User: My target is a DUF1667 domain-containing protein from Actinomycetota: MAPKETIICIGCPLGCRVTVIQDKKGNVAGLKGAECKQGQKYVLEELKNPVRTLTATVPTGDEGFPLLPVRTSLSILKTLLKPVMVETARVKVKPPVKAGDVILKNVKRTGADLIATADWPGSTGEG

My starting design is a 65-residue minibinder: PPEFDPSGMTEEELFESAKEFAKENGLSAEEAAEVVAHALAKNAKKTGFTHEEANKILLKLFEEL

The two are predicted to dock like this:
Amino acid sequence: MAPKETIICIGCPLGCRVTVIQDKKGNVAGLKGAECKQGQKYVLEELKNPVRTLTATVPTGDEGFPLLPVRTSLSILKTLLKPVMVETARVKVKPPVKAGDVILKNVKRTGADLIATADWPGSTGEG
Amino acid sequence: PPEFDPSGMTEEELFESAKEFAKENGLSAEEAAEVVAHALAKNAKKTGFTHEEANKILLKLFEEL
Repeated sequence: MAPKETIICIGCPLGCRVTVIQDKKGNVAGLKGAECKQGQKYVLEELKNPVRTLTATVPTGDEGFPLLPVRTSLSILKTLLKPVMVETARVKVKPPVKAGDVILKNVKRTGADLIATADWPGSTGEG
Repeated sequence: PPEFDPSGMTEEELFESAKEFAKENGLSAEEAAEVVAHALAKNAKKTGFTHEEANKILLKLFEEL
């Protein structure tokens, strides 16, 4: 069975929680909790323009720790995943890095930051 | 937390293995990508995957899952 998705409607102050019921291929089979036309329209637009919290890597230039895992701090449009991943090749990082540190603010003007998901203390013992 | 070992795999083998790993463990694309990204980072020296190759695999997971 396909997993359910819950989308919080931001089209009105009520903030309805809408559960999307999908078939095995990911097609919408139904909506639960949508109480108004605006909420239904909002949820269907989100399904047509899906969002993801992107996980990627950033090159460190350190032979002992070549890849730093990162993710976006917020969900971004699925169509922006590839442009953001291309941007990761240009990011410059220096140790030390702690998980949760902002690596690049407002990546590709998405409103989301790239944040580290692992520690990179560096190759020295001085920290 | 489920572990994923990319050792000895080509890019295509890794992608297919990651896809099966996600399905067997009921992981979303986001969850699978997180596990795989950390595995690639932890094993980067041993596997030799470049940043470009690692991100290509991760992007494919988001596209396929």

How does it sit?

Advisor: All structures and binding outcomes here are computed, with no experiment behind them. The binder uses two helices. Helix 2, carrying Glu30, Glu34, His38, Ala41 and Ala44, reaches from target Arg52 to target Pro66. Helix 3, carrying His51, Asn55, Leu58, Leu59 and Phe62, follows the target's Thr55–Pro59 strand and its helical residues Leu81, Met85 and Thr88.

User: Binder His51 and Asn55 both hydrogen-bond to target Thr57 and Thr88. True or false: H51K+N55Q changes predicted binding very little.

Advisor: False; predicted binding deteriorates sharply. Lys51 rests against target Pro59 and Ala89, and Gln55 against target Met85, but the hydrogen bonds vanish. This site probably needs precisely placed polar groups.

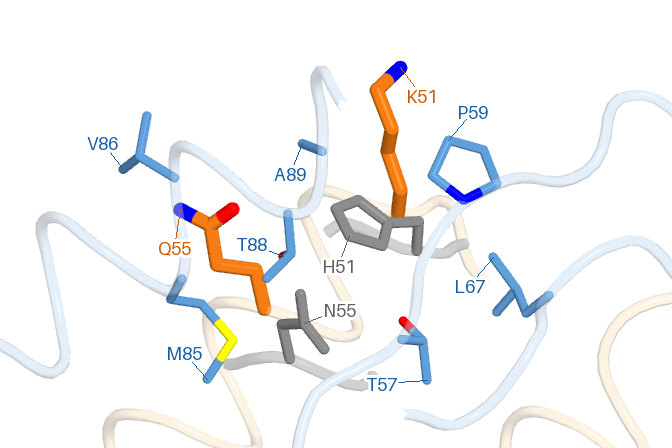
H51K+N55Q near target Thr57 and Thr88, with old side chains gray, new ones orange and target residues blue. Only one of the repeated predictions is pictured each time, with dashes for its possible hydrogen bonds; the text counts only contacts that most of the models share.

User: Binder Ala41 and Ala44 touch target Leu67, Leu58 touches target Ala56, and Phe62 covers target Arg52–Thr55. Does A41Q+A44V+L58T+F62Y bring stronger binding?

Advisor: No, modelled binding weakens. Tyr62 gains hydrogen bonds to the target backbone, but the contacts with target Leu67 and Ala56 go, as does binder His51's bond to target Thr88. Those losses may outweigh the gain.

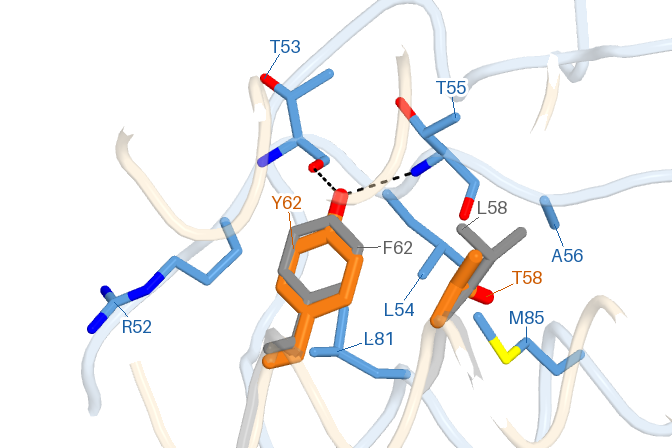
F62Y+L58T beside target Thr53, Thr55 and Ala56.

User: Binder Glu30 touches target Arg52 and bonds to the target's Thr53 backbone, while Leu40 grazes target Leu67. Would ordering E30D+L40F give me a better binder?

Advisor: No, a worse one is predicted. The shorter Asp30 only touches target Thr53, Phe40 adds nothing, and binder Ala41 leaves target Leu67. Either substitution could be responsible.

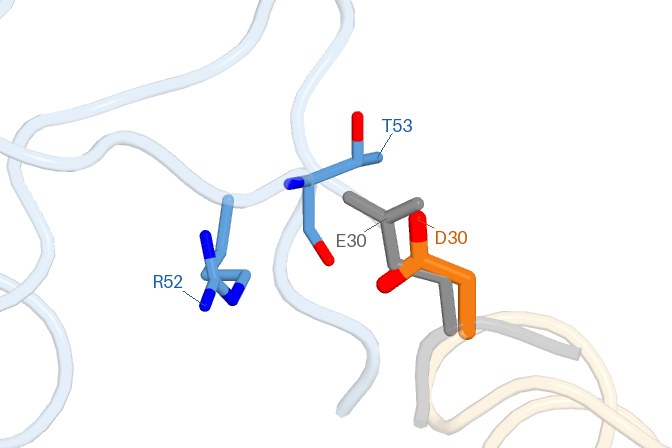
E30D beside target Arg52 and Thr53.

User: Binder Leu40 and Glu63 skim target Leu67 and Lys78, while His51 bridges target Thr57 and Thr88. What is the expected effect of L40R+H51F+E63A?

Advisor: It is expected to diminish binding greatly. No reliable bound arrangement emerges, so contacts cannot explain it, though phenylalanine lacks histidine's hydrogen-bonding groups.

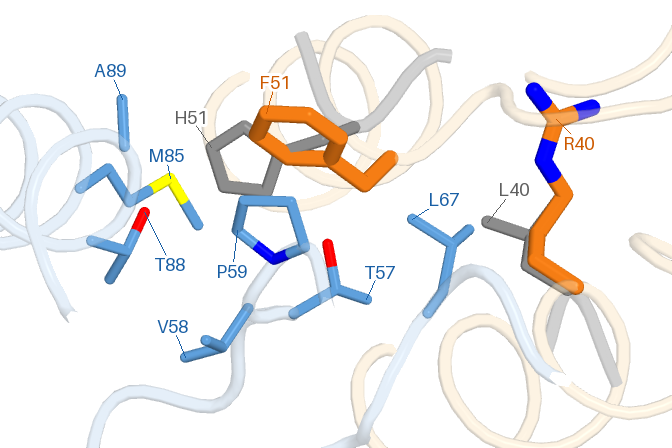
H51F+L40R laid onto the earlier design's pose, near target Thr57, Leu67 and Thr88.

User: Binder His51 bonds to target Thr57 and Thr88, and Phe62 lies against target Leu54 and Leu81. What happens to affinity with H51Q+F62Y?

Advisor: Predicted affinity rises, and this becomes the running best. Gln51 preserves those bonds and reaches target Leu67. Tyr62 keeps the leucine contacts and bonds to the backbone of target Thr53 and Thr55. Its hydroxyl plausibly satisfies backbone groups that phenylalanine can only cover, although neither substitution is tested alone.

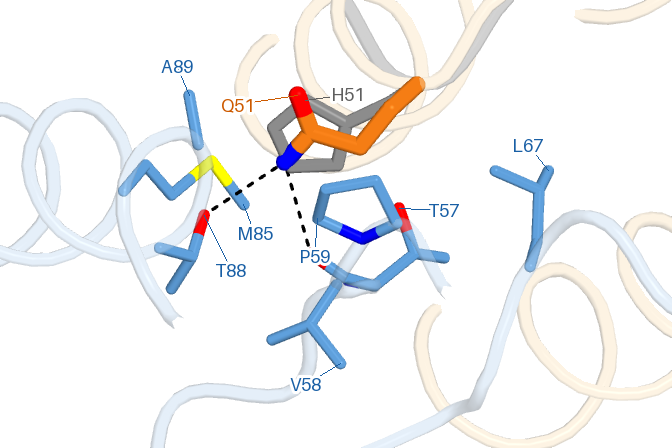
H51Q among target Thr57, Leu67 and Thr88.

User: Binder Gln51 now bridges target Thr57 and Thr88. At the binder's tail, Glu64 has no lasting contact and Leu65 brushes target Lys25. Would Q51H+E64Y+L65D strengthen the grip?

Advisor: No, predicted binding stays roughly where it is, so the running best stands. His51 makes the same hydrogen bonds, Tyr64 stays unengaged, and Asp65 forms a salt bridge with target Arg52. This suggests that histidine and glutamine both suit position 51.

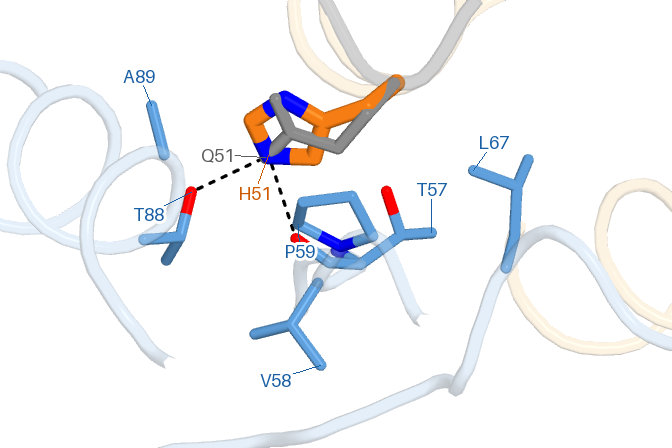
Q51H near target Thr57, Pro59 and Thr88.

User: Binder Glu30 bonds to target Thr53, His38 to target Thr117, and Asn55 to target Thr57 and Thr88. True or false: E30W+H38T+N55V changes binding very little.

Advisor: False; computed binding deteriorates greatly. Trp30 leans on target Arg52, Thr38 disengages, and Val55 only skims the target. Binder Tyr62 also loses its bond to target Thr53. Removing polar anchors from both helices is the likely cause.

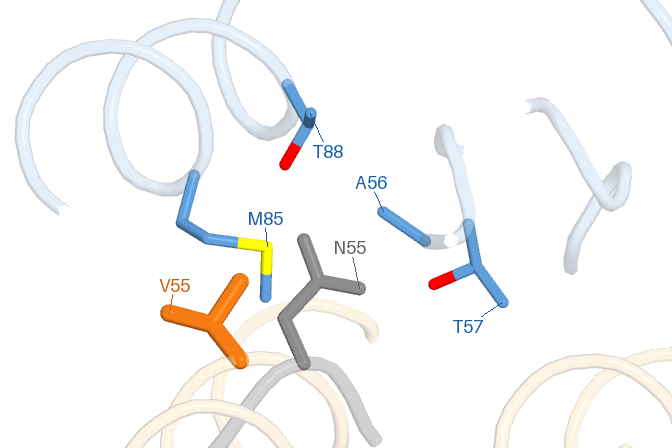
N55V near target Thr57, Met85 and Thr88.

User: Binder Leu40, Lys45 and Ala54 have glancing contacts around target Glu63–Leu67, and Leu58 rests on target Ala56. Does L40Y+K45L+A54Q+L58Y bind more strongly than the running best?

Advisor: No, predicted binding weakens considerably. Tyr40 settles on target Leu67 and Tyr58 reaches target Met85, but binder Glu30, Ala44 and Gln51 each lose contact area. The added bulk may shift the helices.

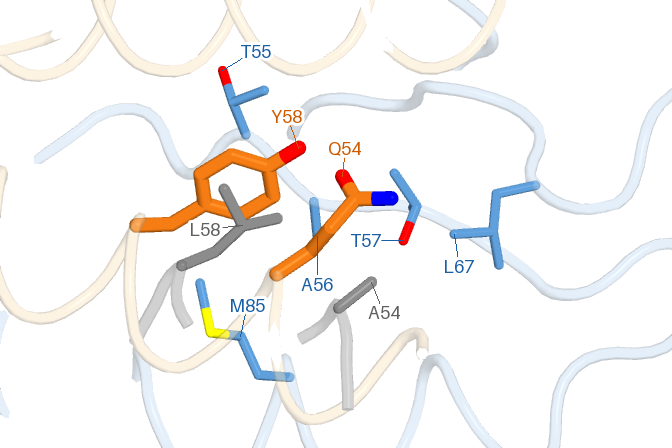
L58Y+A54Q near target Ala56, Thr57 and Met85.

User: Binder Glu34 now just grazes target Thr55, near where Leu58 meets target Ala56. Would ordering E34R+L58A give me a better binder?

Advisor: No, the prediction is a worse binder. Arg34 remains marginal, Ala58 loses target Ala56, and binder Glu30 loses its hydrogen bond. Alanine may leave a gap, and the charge reversal may contribute.

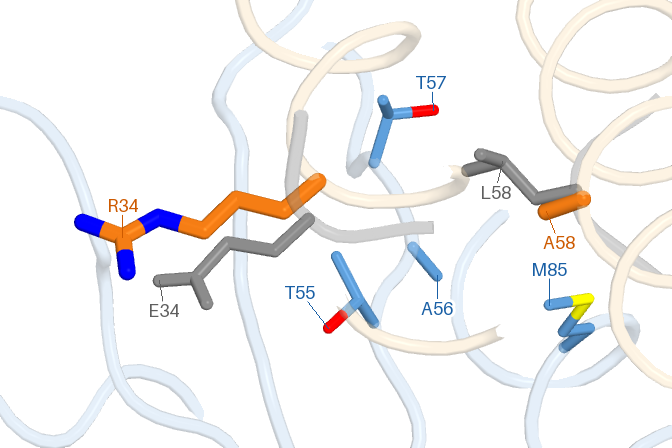
L58A+E34R beside target Thr55 and Ala56.

User: Binder Glu30 and Tyr62 both touch target Arg52 and bond to the target's Thr53 backbone. Briefly, what is the expected effect of E30R+Y62F?

Advisor: It is expected to diminish binding. Arg30 touches only target Thr53 and Phe62 only target Leu54, with no hydrogen bonds. Losing the hydroxyl and placing a positive charge near target Arg52 could both hurt.

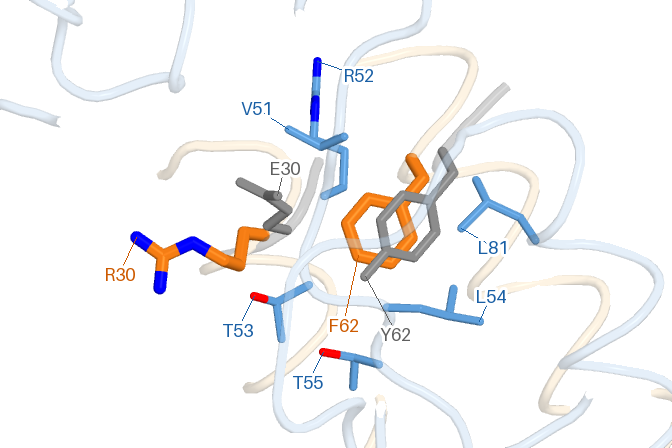
Y62F+E30R around target Arg52, Thr53 and Leu54.

User: Binder Glu30 and Tyr62 bond to target Thr53, and Gln51 and Asn55 to target Thr57. What happens to affinity with E30S+Q51Y+N55V+Y62S?

Advisor: Modelled affinity falls steeply. Tyr51 bonds to target Met85, Thr88 and Ala89, and Ser62 to the target's Thr55 backbone. That apparently cannot replace the bonds you name, all now gone, or the ring against target Leu81.

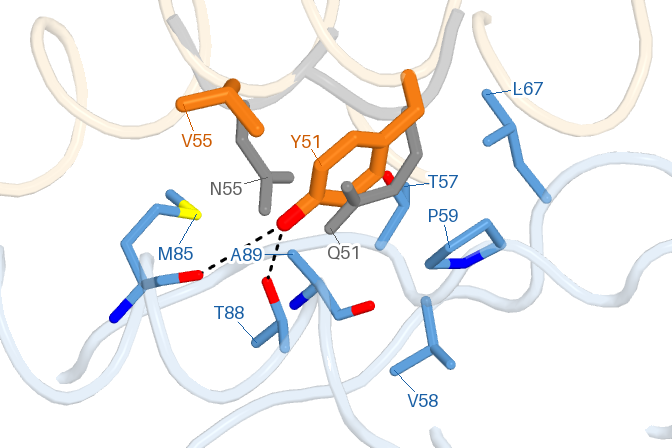
Q51Y+N55V near target Thr57, Met85 and Ala89.

User: Binder Glu30 holds target Arg52 and Thr53, loop residue Phe49 brushes target Leu67, and Leu58 covers target Ala56. Would E30N+F49Y+L58N strengthen the grip?

Advisor: No, it weakens the predicted grip. Asn30 and Tyr49 keep the old contacts, while Asn58 trades target Ala56 for a bond to the target's Thr55 backbone. Nonpolar contact may be worth more here than another hydrogen bond.

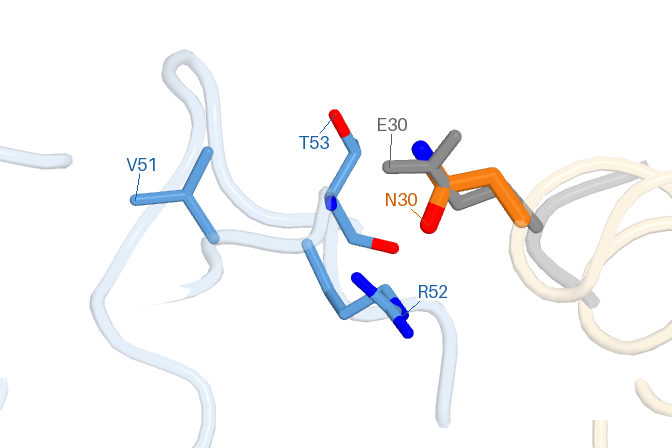
E30N beside target Val51, Arg52 and Thr53.

User: Binder Leu14 and Phe21 in helix 1, and Asn43 in helix 2, make no lasting target contact. True or false: L14T+F21M+N43D changes binding very little.

Advisor: False; predicted binding improves, and this design becomes the running best. The new residues do not engage the target either, so contacts leave the gain unexplained. An effect on the binder's own fold is possible.

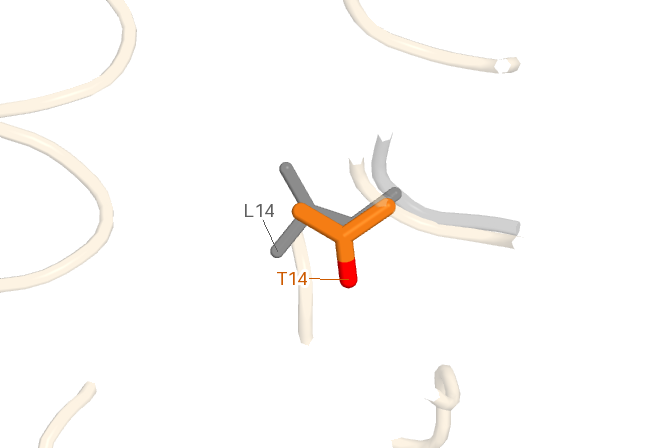
L14T, with no target residue near enough to draw.

User: Binder Pro1 at the tip, Glu11 and Ser17 in helix 1, and Glu64 in helix 3 also lack stable target contacts. Does P1S+E11P+S17A+E64A bring stronger binding?

Advisor: Yes, stronger binding is predicted, and these substitutions carry forward too. None gains a target contact. Alanine favors helices and proline can suit a helix's start, so a steadier fold is one guess.

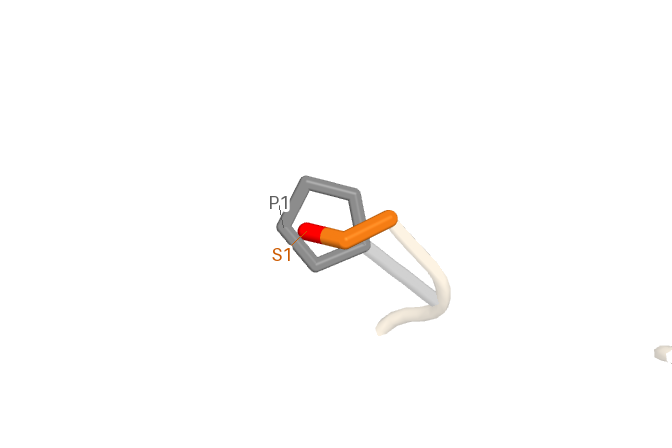
P1S, with no target residue within drawing range.

User: Binder Glu30 bonds to target Thr53, Glu34 and Leu40 skim target Thr55 and Leu67, and Leu58 meets target Ala56. Would ordering E30D+E34Q+L40I+L58R give me a better binder?

Advisor: No, a much worse one is predicted, with no dependable placement to read contacts from. Arginine's charge may be poorly tolerated in leucine's nonpolar spot.

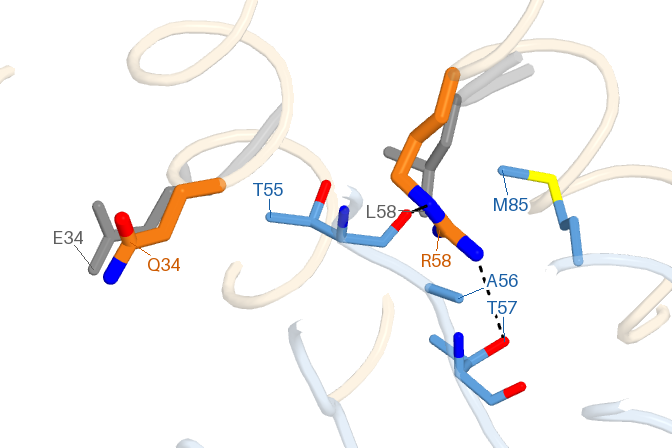
L58R+E34Q with target Thr55, Ala56 and Met85.

User: Binder Gln51 bonds to target Thr57 and Thr88, and Leu58 sits on target Ala56. What effect should I expect from Q51I+L58I?

Advisor: It is expected to diminish binding. Both isoleucines preserve the packing, and Ile58 adds target Met85. However, Ile51's side chain cannot hydrogen-bond, and binder Asn55 loses its bond to target Thr88. Filling the space seems insufficient.

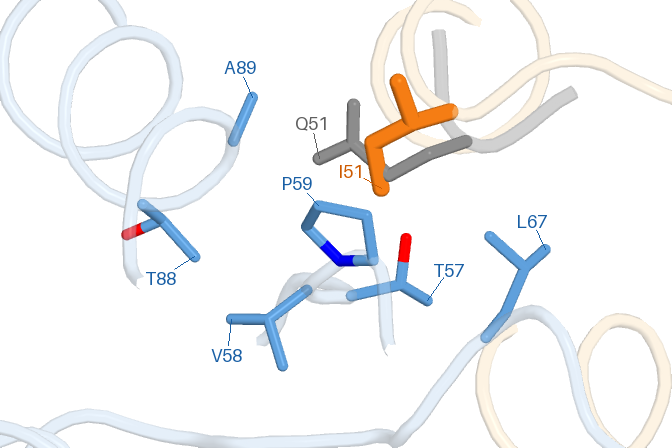
Q51I among target Thr57, Pro59 and Thr88.

User: Binder Glu30, His38 and Gln51 bond to target Thr53, Thr117 and Thr57, respectively. What happens to affinity with E30Y+H38Y+Q51L?

Advisor: Computed affinity falls. Tyr30 touches target Thr53 and Arg71, Tyr38 moves to target Ala118, and Leu51 fills glutamine's place. None makes a hydrogen bond, which probably accounts for the decline.

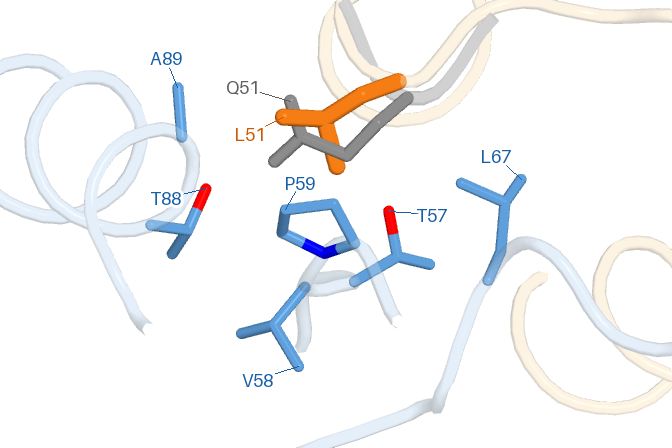
Q51L among target Thr57, Val58 and Leu67.

User: Binder Ala44 and Lys45 touch the target's Gly64–Leu67 stretch, Gln51 bridges target Thr57 and Thr88, and Leu58 meets target Ala56. Would A44V+K45N+Q51M+L58F strengthen the grip?

Advisor: No, it greatly weakens the modelled grip. Phe58 adds target Thr57 and Met85, but Val44 and Asn45 disengage, and Met51 retains only target Pro59 and Ala89. Lost hydrogen bonds and a poorer fit of helix 2 may combine.

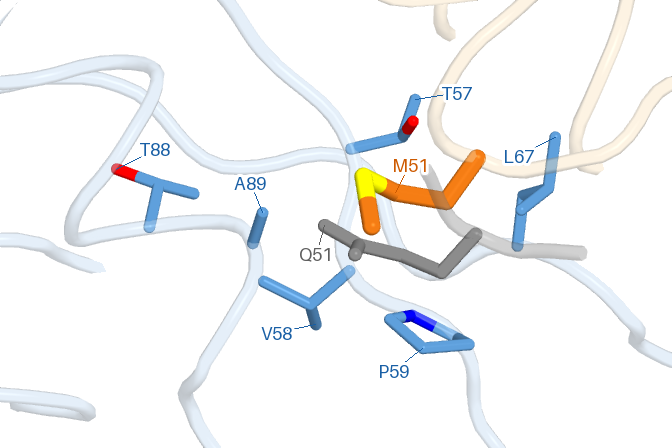
Q51M near target Pro59, Thr88 and Ala89.

User: Binder loop residue Ser7 has no lasting contact, while Glu30 bonds to target Thr53, and Gln51 to target Thr57 and Thr88. True or false: S7V+E30D+Q51N changes binding very little.

Advisor: True, as predicted, so the running best stays. Val7 remains unengaged, and Asp30 keeps glutamate's contacts this time. Asn51 bonds to target Thr57 and Val58, perhaps offsetting the lost bonds to target Thr88.

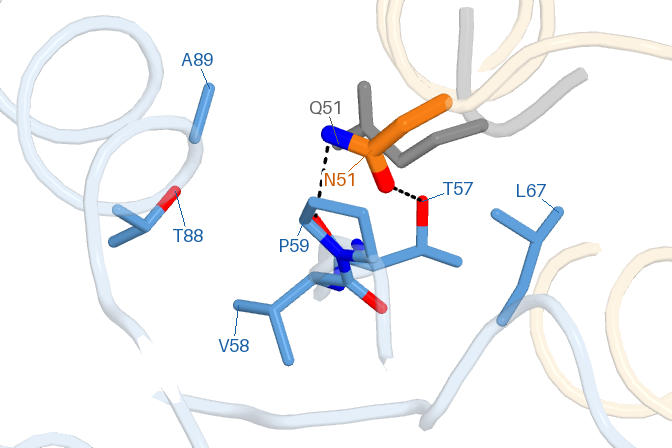
Q51N beside target Thr57, Val58 and Thr88.

User: Which design is best overall?

Advisor: The one carrying P1S+E11P+L14T+S17A+F21M+N43D+H51Q+F62Y+E64A has a confidently modelled interface and far better predicted binding than the start: SPEFDPSGMTPEETFEAAKEMAKENGLSAEEAAEVVAHALAKDAKKTGFTQEEANKILLKLYEAL

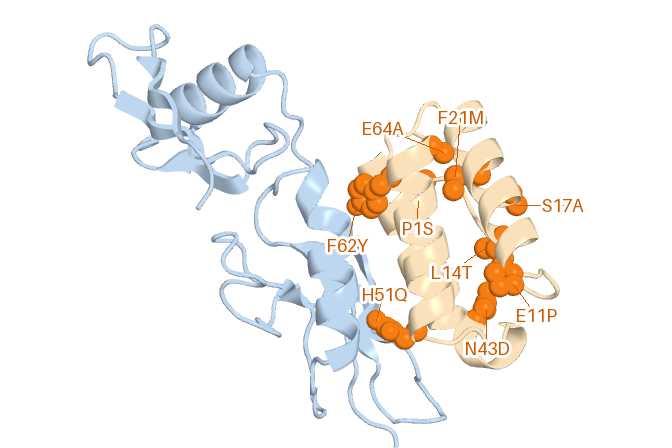
The final complex, with the target pale blue, the binder pale orange and side chains that differ from the start as orange spheres.

User: What does this target want from a binder?

Advisor: The predictions favor hydrogen bonds to the target's backbone from Thr53 to Thr57, surrounded by snug nonpolar contacts. On binder helix 3, that means glutamine, histidine or perhaps asparagine at 51, asparagine at 55 and tyrosine at 62, with Leu58 on target Ala56 and Leu59 against target Leu81 and Met85. On helix 2, they favor a hydrogen-bonding residue such as glutamate at 30, histidine at 38 for target Thr117, and small alanines at 41 and 44. Positions outside the interface can help too.

Designs fare worse in the predictions when they put nonpolar residues at 51 or 55, put arginine or aromatics at 30, enlarge those alanines, or replace His38 or Leu58. Because every design combines substitutions, these preferences for individual positions remain inferences.